Designing a nanobody against a bacterial cyclase

How can a binder grip a surface that offers both an exposed strand edge and a helical patch of methionine, glycine and alanine? The edge calls for backbone hydrogen bonds, while the patch calls for close nonpolar packing, with charged glutamates nearby to accommodate. This is the problem posed by a cyclase from the Terrabacteria group, of which the sequence here may be just one domain. All structures and effects below come from a prediction model, and real binding may differ.

Target: MDLLILAHLKSSFEDWKAVFDGDEAARSQFITGKVLVGKADEDTAMIVAYGVDMEALGAFMGAPEFAERTAAYVSGHSVYSLSEMGPPS

Starting nanobody: QVQLQESGGGSVQAGGSLKLSCAASGRSFSILTMGWFRQAPGQDREFVATINWNGSTKYADSVKGRFTISRDNAKNTGYLQMNSLKPEDTAVYYCAAFVVEYSSPFIWGWYWGQGTQVTVSS

This is the structural model for those sequences.
């Protein structure tokens, strides 16, 4: 599954990004494609992830370790699915 | 917005028991993980127990065999039965839940209770 995730920040983007980058090895076990990260505004990080195992993502984010390391940085995540668009008919 | 409300904290003698409850309320949500953390004065907050949507549980070594986590999905409520309490169990206990809110878009996040004091005297 390909996703756009908006992380709703409680910290600066840079402080959040440091925590996010620390998880790369764990994420690579269930995300097979690219992961792109950007700052949308002072309160929002954007993550585009390709090839996500949704069950593994839920288990990863729902682990107590994730809760502990992210509590000061995010209040939650808005999650959208992505699809390629064809040309107008 | 999901809110978590703890209850059941208090003071007991060593060897006693307490049962904590955590009720989740809000609009259109599911709880994937429900759990308890605790923090004693001067200590970092520590993991106590979690229970997943499928009933799978995990416990900190310090509480295994004495504490039992459970959940009632119909009531969106989690429980922590604490038996054979020791003075070392004295802490503020925080309920936490990993929730999916069925808003537009769906929101995935951890919610935390305000904490309930548990005091175990010798």
């Amino acid at each position: 599954m390909d996703l756009l995730i908006l992380a709703h920040l409680k910290s600066s983007f840079e402080d959040w990004k440091a925590v996010f980058d620390g998880d790369e090895a764990a994420r690579s076990q269930f995300i097979t494609g690219k992961v792109l990260v950007g700052k949308a505004d002072e309160d929002t990080a954007m993550i585009v992830a390709y090839g996500v195992d949704m069950e593994a993502l839920g288990a990863f984010m729902g682990a107590p370790e994730f809760a502990e390391r992210t509590a000061a940085y995010v209040s939650g995540h808005s999650v959208y699915s992505l699809s390629e668009m064809g040309p107008p008919s | 917005q999901v809110q978590l409300q703890e209850s059941g904290g208090g003071s007991v003698q060593a060897g006693g028991s307490l049962k904590l409850s955590c009720a989740a309320s809000g609009r259109s949500f599911s709880i994937l993980t429900m759990g308890w953390f605790r923090q004693a004065p001067g200590q970092d907050r520590e993991f106590v127990a979690t229970i997943n949507w499928n009933g799978s549980t995990k416990y900190a070594d310090s509480v295994k065999g004495r504490f039992t986590i459970s959940r009632d999905n119909a009531k969106n409520t989690g429980y922590l039965q604490m038996n054979s309490l020791k003075p070392e169990d004295t802490a503020v206990y925080y309920c936490a839940a990993f929730v999916v809110e069925y808003s537009s878009p769906f929101i995935w996040g951890w919610y935390w209770g305000q904490g309930t004091q548990v005091t175990v005297s010798s």

Numbering runs sequentially along each chain, without an antibody scheme. The binder's CDR3 loop lies along the target's strand at H77–Y80, while CDR3, framework and other loop residues cover the helical region at M54–E68. Each design is compared with the parent, the best sequence so far.

The first replacement, F106L in CDR3, gives a higher predicted affinity. Both residues make a backbone hydrogen bond with the target's V79, so the contacts do not explain the gain. Leucine may simply fit more easily beside the strand. This design becomes the parent.

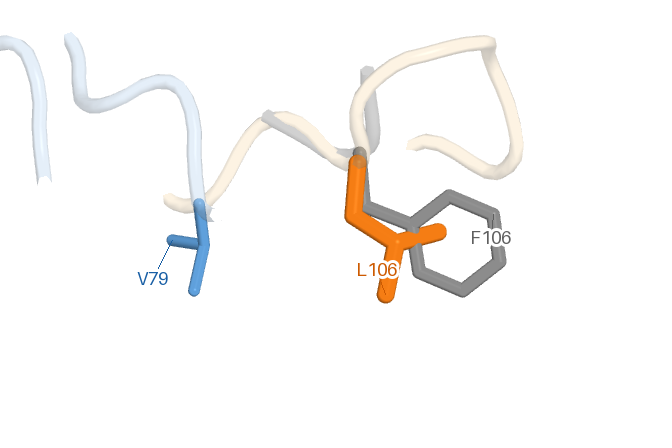
F106L beside the target's V79, with the old side chain in gray, the new one in orange and target residues in blue. Each close-up shows one of several predicted models, with close polar atoms joined by dashes; the text goes by what most predictions agree on, which may be fewer bonds.

W110F, also in CDR3, is expected to reduce affinity sharply. The tryptophan hydrogen-bonds to the backbone of the target's M61 and packs against G62 and A67. With phenylalanine, the model cannot place the binder reliably. The smaller ring lacks the indole NH, which suggests that aromatic character alone is insufficient.

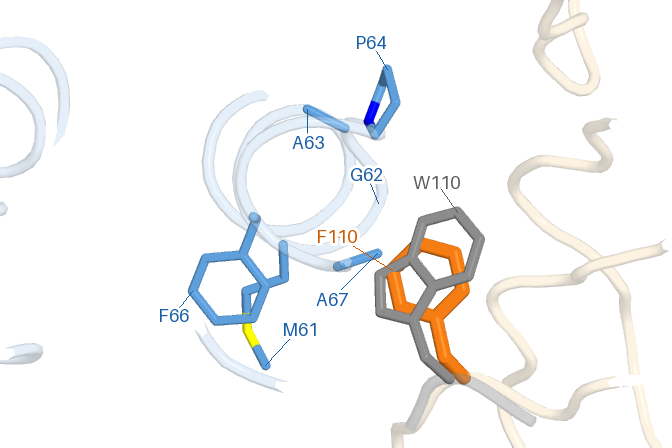
W110F with the target's M61–P64, F66 and A67.

Predicted affinity is about unchanged by I107L. This CDR3 isoleucine only grazes the target's H77 and S78, whereas leucine rests against G76 and H77. Meanwhile, the binder's W108 loses one of its hydrogen bonds to H77, so gain and loss may cancel. The parent stays.

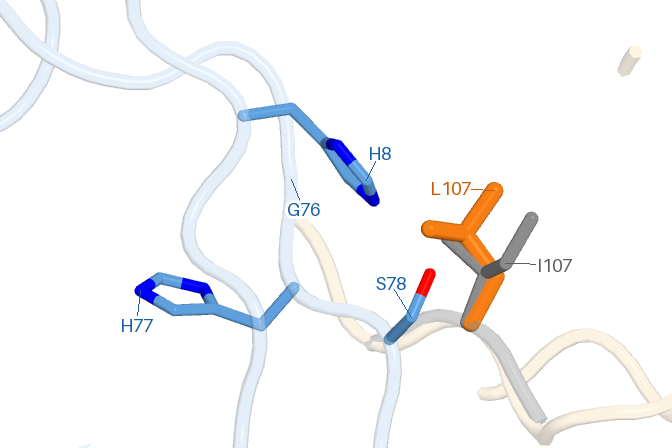
I107L near the target's H8, G76, H77 and S78.

With W110L, predicted affinity is far lower, and again no dependable binding arrangement emerges. Leucine is hydrophobic, but supplies neither the broad ring nor the donor for the target's M61 backbone. Taken with W110F, this points to a need for tryptophan's size, its hydrogen bond, or both.

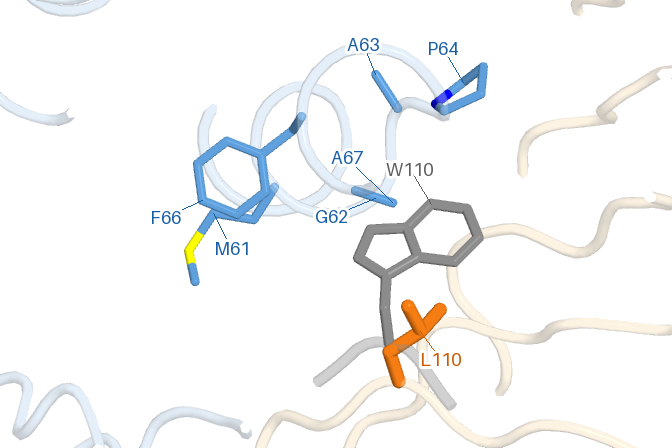
W110L with the target's M61–P64, F66 and A67.

F98Y, near the start of CDR3, is predicted to be very harmful. Tyrosine covers the target's M61 and G62 just as phenylalanine does, but other contacts suffer. The binder's W108 loses its packing on M61 and a hydrogen bond to H77, and framework W112 leaves the target's A67. The added hydroxyl probably disturbs a tightly fitted aromatic cluster.

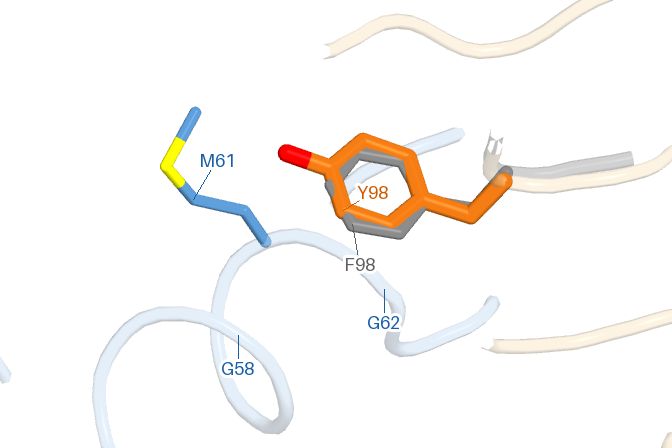
F98Y beside the target's G58, M61 and G62.

The pair T33Y/K58A, in CDR1 and CDR2 respectively, lowers predicted affinity. Threonine's hydrogen bond to the target's G62 backbone gives way to simple packing, and alanine cannot keep lysine's salt bridge with the target's E65. The binder's W108 also loses contact with the target's G58. Two polar links vanish together, so their separate costs are unknown.

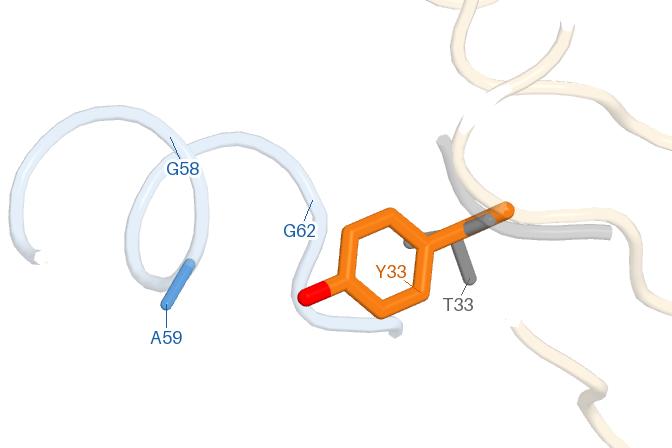
T33Y near the target's G58, A59 and G62.

P105F in CDR3 is expected to reduce affinity greatly. Both side chains lie against the target's S78 and Y80, leaving no obvious explanation in the contacts. Proline restricts the backbone and may hold the loop in a shape suited to the strand, something phenylalanine cannot do.

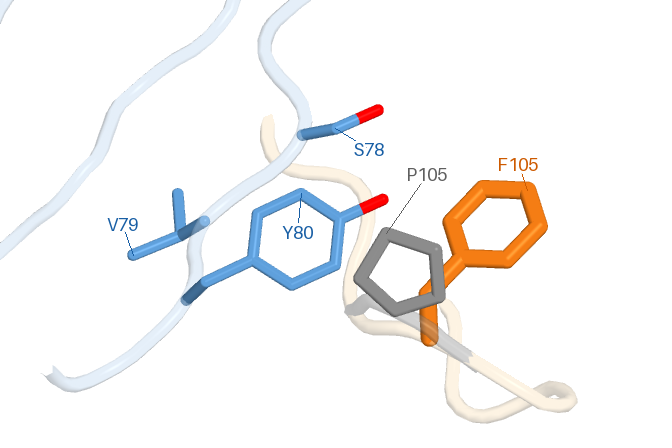
P105F beside the target's S78, V79 and Y80.

G109K is predicted to be helpful. The CDR3 glycine scarcely reaches the target's G76, while lysine's long side chain lies across S75 and G76. The binder's T33 gains packing on G62, and its W53 on E55 and G58, although W108 gives up one hydrogen bond to H77. No salt bridge appears for the lysine, so added contact surface is a plausible explanation. The parent now carries F106L/G109K.

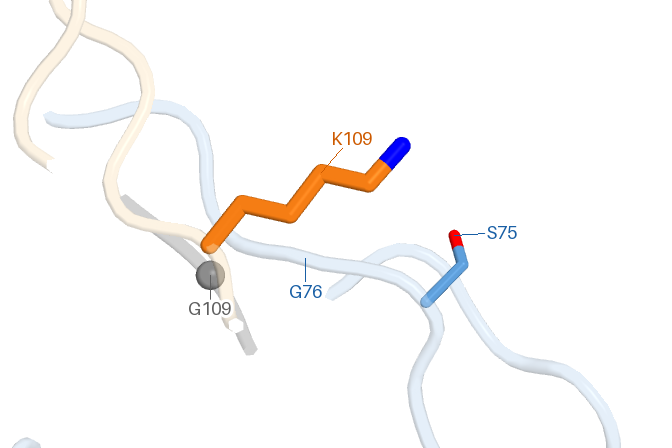
G109K beside the target's S75 and G76.

In CDR2, N52R is predicted to be harmless, with no real gain. Asparagine has no consistent target contact, and arginine merely brushes A59. The neighbouring W53 loses its packing on the target's E55, G58 and A59, hinting that those contacts contribute little. The replacement is not kept.

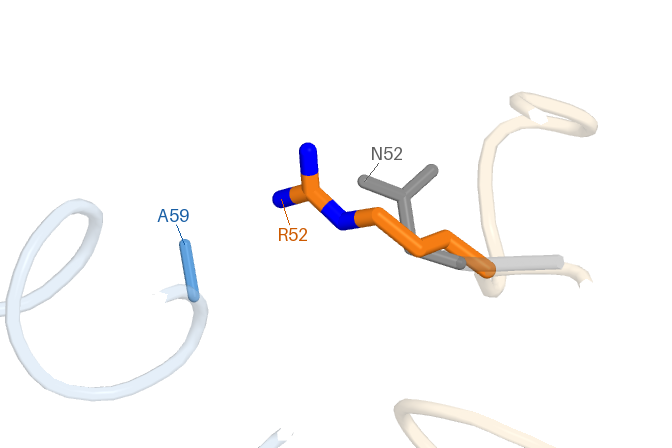
N52R near the target's A59.

Predicted affinity is much lower for T33V/L106I. Valine resembles threonine in shape and still packs on the target's G62, but has no hydroxyl for the hydrogen bond. Isoleucine retains the backbone bond to V79, while the binder's W53 loses its contacts. The missing hydroxyl is a reasonable suspect, though isoleucine's branching close to the backbone could also matter.

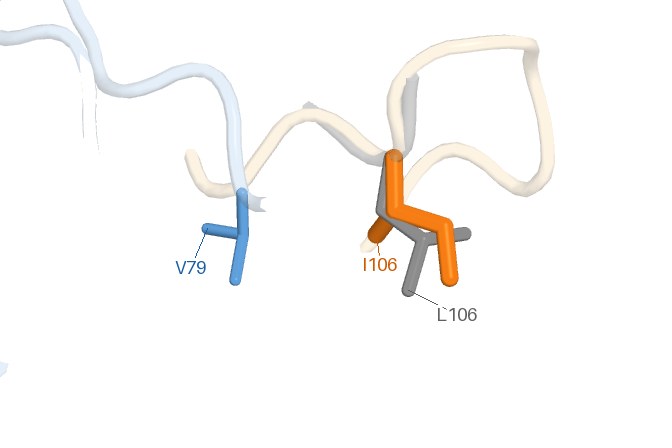
L106I beside the target's V79.

L106M leaves predicted affinity about the same. The backbone bond to the target's V79 persists, and the binder's I107 gains packing on S78. Methionine and leucine are both flexible and nonpolar, which may be why either serves here. The parent keeps leucine.

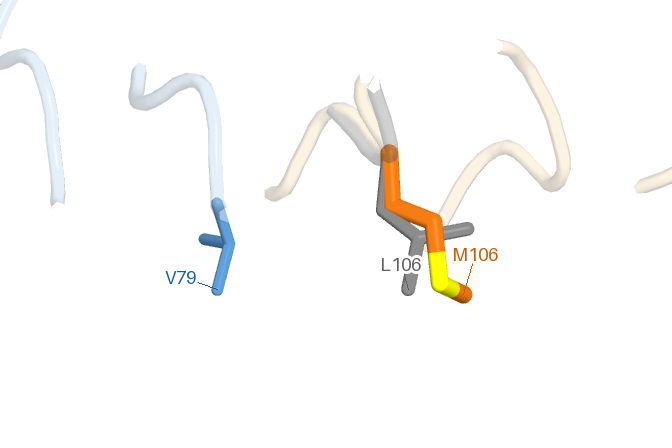
L106M beside the target's V79.

Together, T50H/P105D are predicted to be strongly harmful. Histidine in CDR2 still packs on the target's P64, as threonine does. Aspartate touches Y80 and adds a hydrogen bond to it, but loses proline's packing on S78. The loss of proline's rigidity would fit the P105F result, although the bulkier histidine may share responsibility.

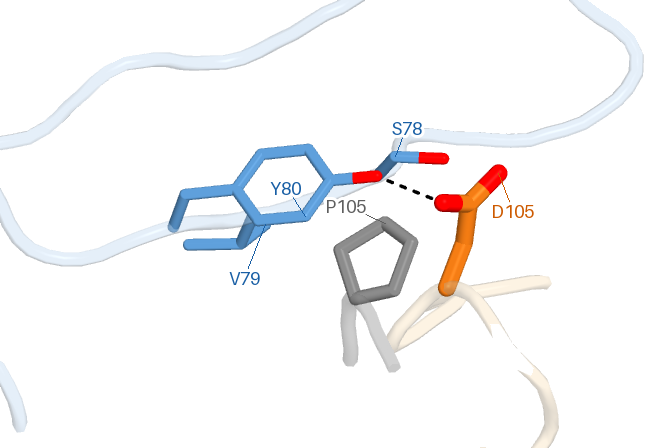
P105D beside the target's S78, V79 and Y80.

L106Y/W108S is expected to reduce affinity. These CDR3 positions keep their backbone bonds to the target's V79 and H77. Serine, however, gives up all of tryptophan's packing against M54, L57, G58, M61 and V79. Uncovering this hydrophobic patch is the likely cost, though the return of an aromatic ring at 106 may add to it.

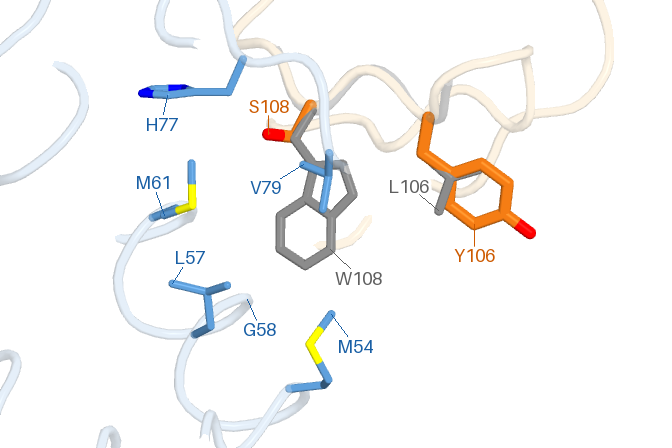
W108S and L106Y with the target's M54, L57, G58, M61, H77 and V79.

For L106H/K109I, predicted affinity is lower. Histidine loses the backbone bond to the target's V79 and only skims H77–V79. Isoleucine covers S75 and G76 as lysine does, while the binder's W108 slips off the target's G58. Weaker strand pairing could explain the result, but neither replacement is tested alone.

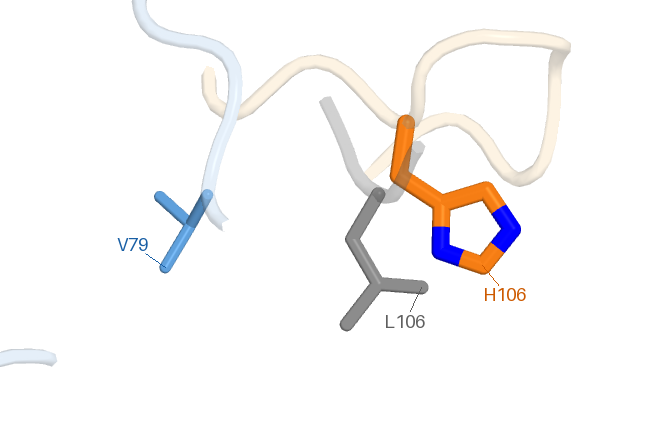
L106H beside the target's V79.

L32A in CDR1 is predicted to be harmful. Leucine makes only glancing contact with the target's G58, and alanine has no stable contact. The binder's W53 also comes away from E55, G58 and A59, but that happens with N52R at no apparent cost. An effect on CDR1's own shape is possible, as the contacts offer no clear answer.

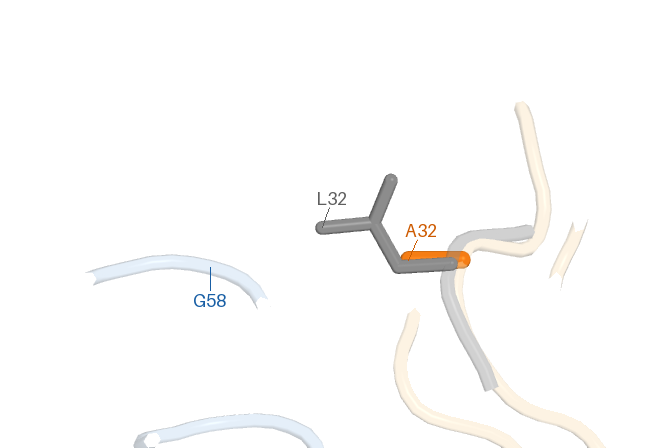
L32A near the target's G58.

F98S makes predicted affinity far lower. Serine hardly reaches the target's M61 and G62, which phenylalanine covers. The binder's W108 loses M54 and its W53 loses E55, although W110 gains A63. With tyrosine also faring poorly, this position seems to need a nonpolar ring of just the right size.

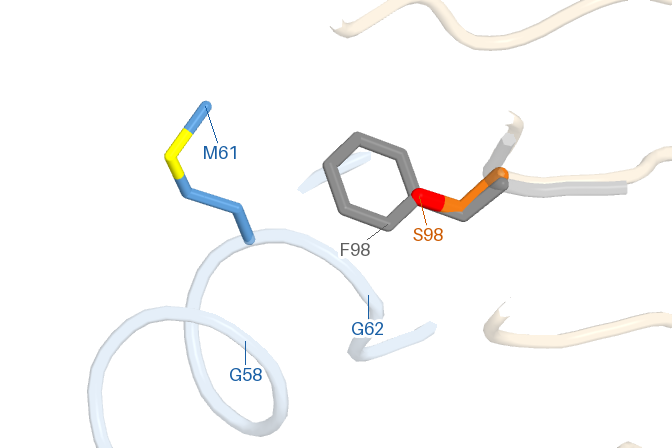
F98S beside the target's G58, M61 and G62.

L32P/W53R is expected to enhance affinity. Neither the CDR1 proline nor the CDR2 arginine keeps a steady target contact, so leucine's light touch on G58 and tryptophan's packing on E55, G58 and A59 both disappear. The binder's W110 gains packing on A63, while T33 loses packing on G62 but keeps its hydrogen bond. These contacts do not account for the gain. Proline might stiffen CDR1, or arginine might suit the acidic surroundings, but their effects cannot be separated. Both are carried forward.

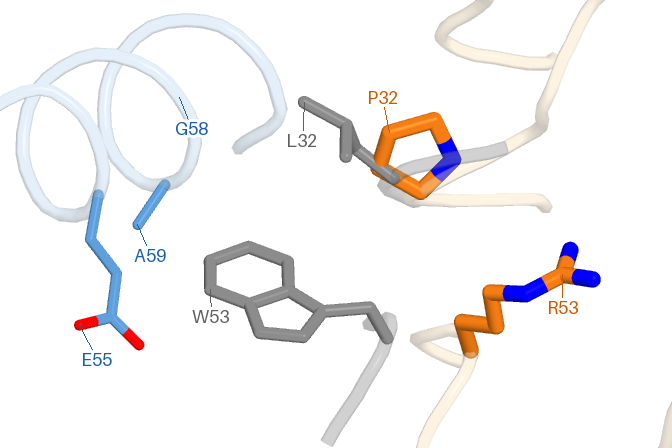
W53R and L32P near the target's E55, G58 and A59.

The best design overall is L32P/W53R/F106L/G109K, with a confidently modelled interface and a predicted affinity far higher than the starting nanobody's.

Final nanobody: QVQLQESGGGSVQAGGSLKLSCAASGRSFSIPTMGWFRQAPGQDREFVATINRNGSTKYADSVKGRFTISRDNAKNTGYLQMNSLKPEDTAVYYCAAFVVEYSSPLIWKWYWGQGTQVTVSS

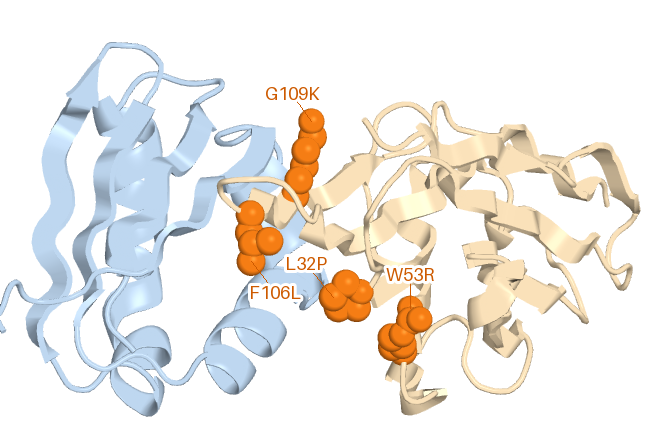
The final complex, with the target in pale blue, the binder in pale orange and side chains that differ from the start as orange spheres.

For this target, the predictions favor an aromatic core against the helical region. The binder's W110 supplies a broad ring and a hydrogen bond to the M61 backbone, F98 covers M61 and G62, and W108 spans the hydrophobic patch between helix and strand. Along the strand, they favor proline at binder position 105, leucine or methionine at 106, a side chain such as lysine at 109, and intact backbone bonds to the target's H77 and V79.

Around that core, the binder's T33 hydroxyl and K58 charge appear worth keeping, though each is replaced only in a pair. Its F37, F47 and T50 cover the target's P64, and W112 covers A67. Proline at 32 and arginine at 53 are favored together, despite making no steady contact. The predictions argue against shrinking the core aromatics, adding a hydroxyl at 98, replacing P105 or trimming position 32 to alanine.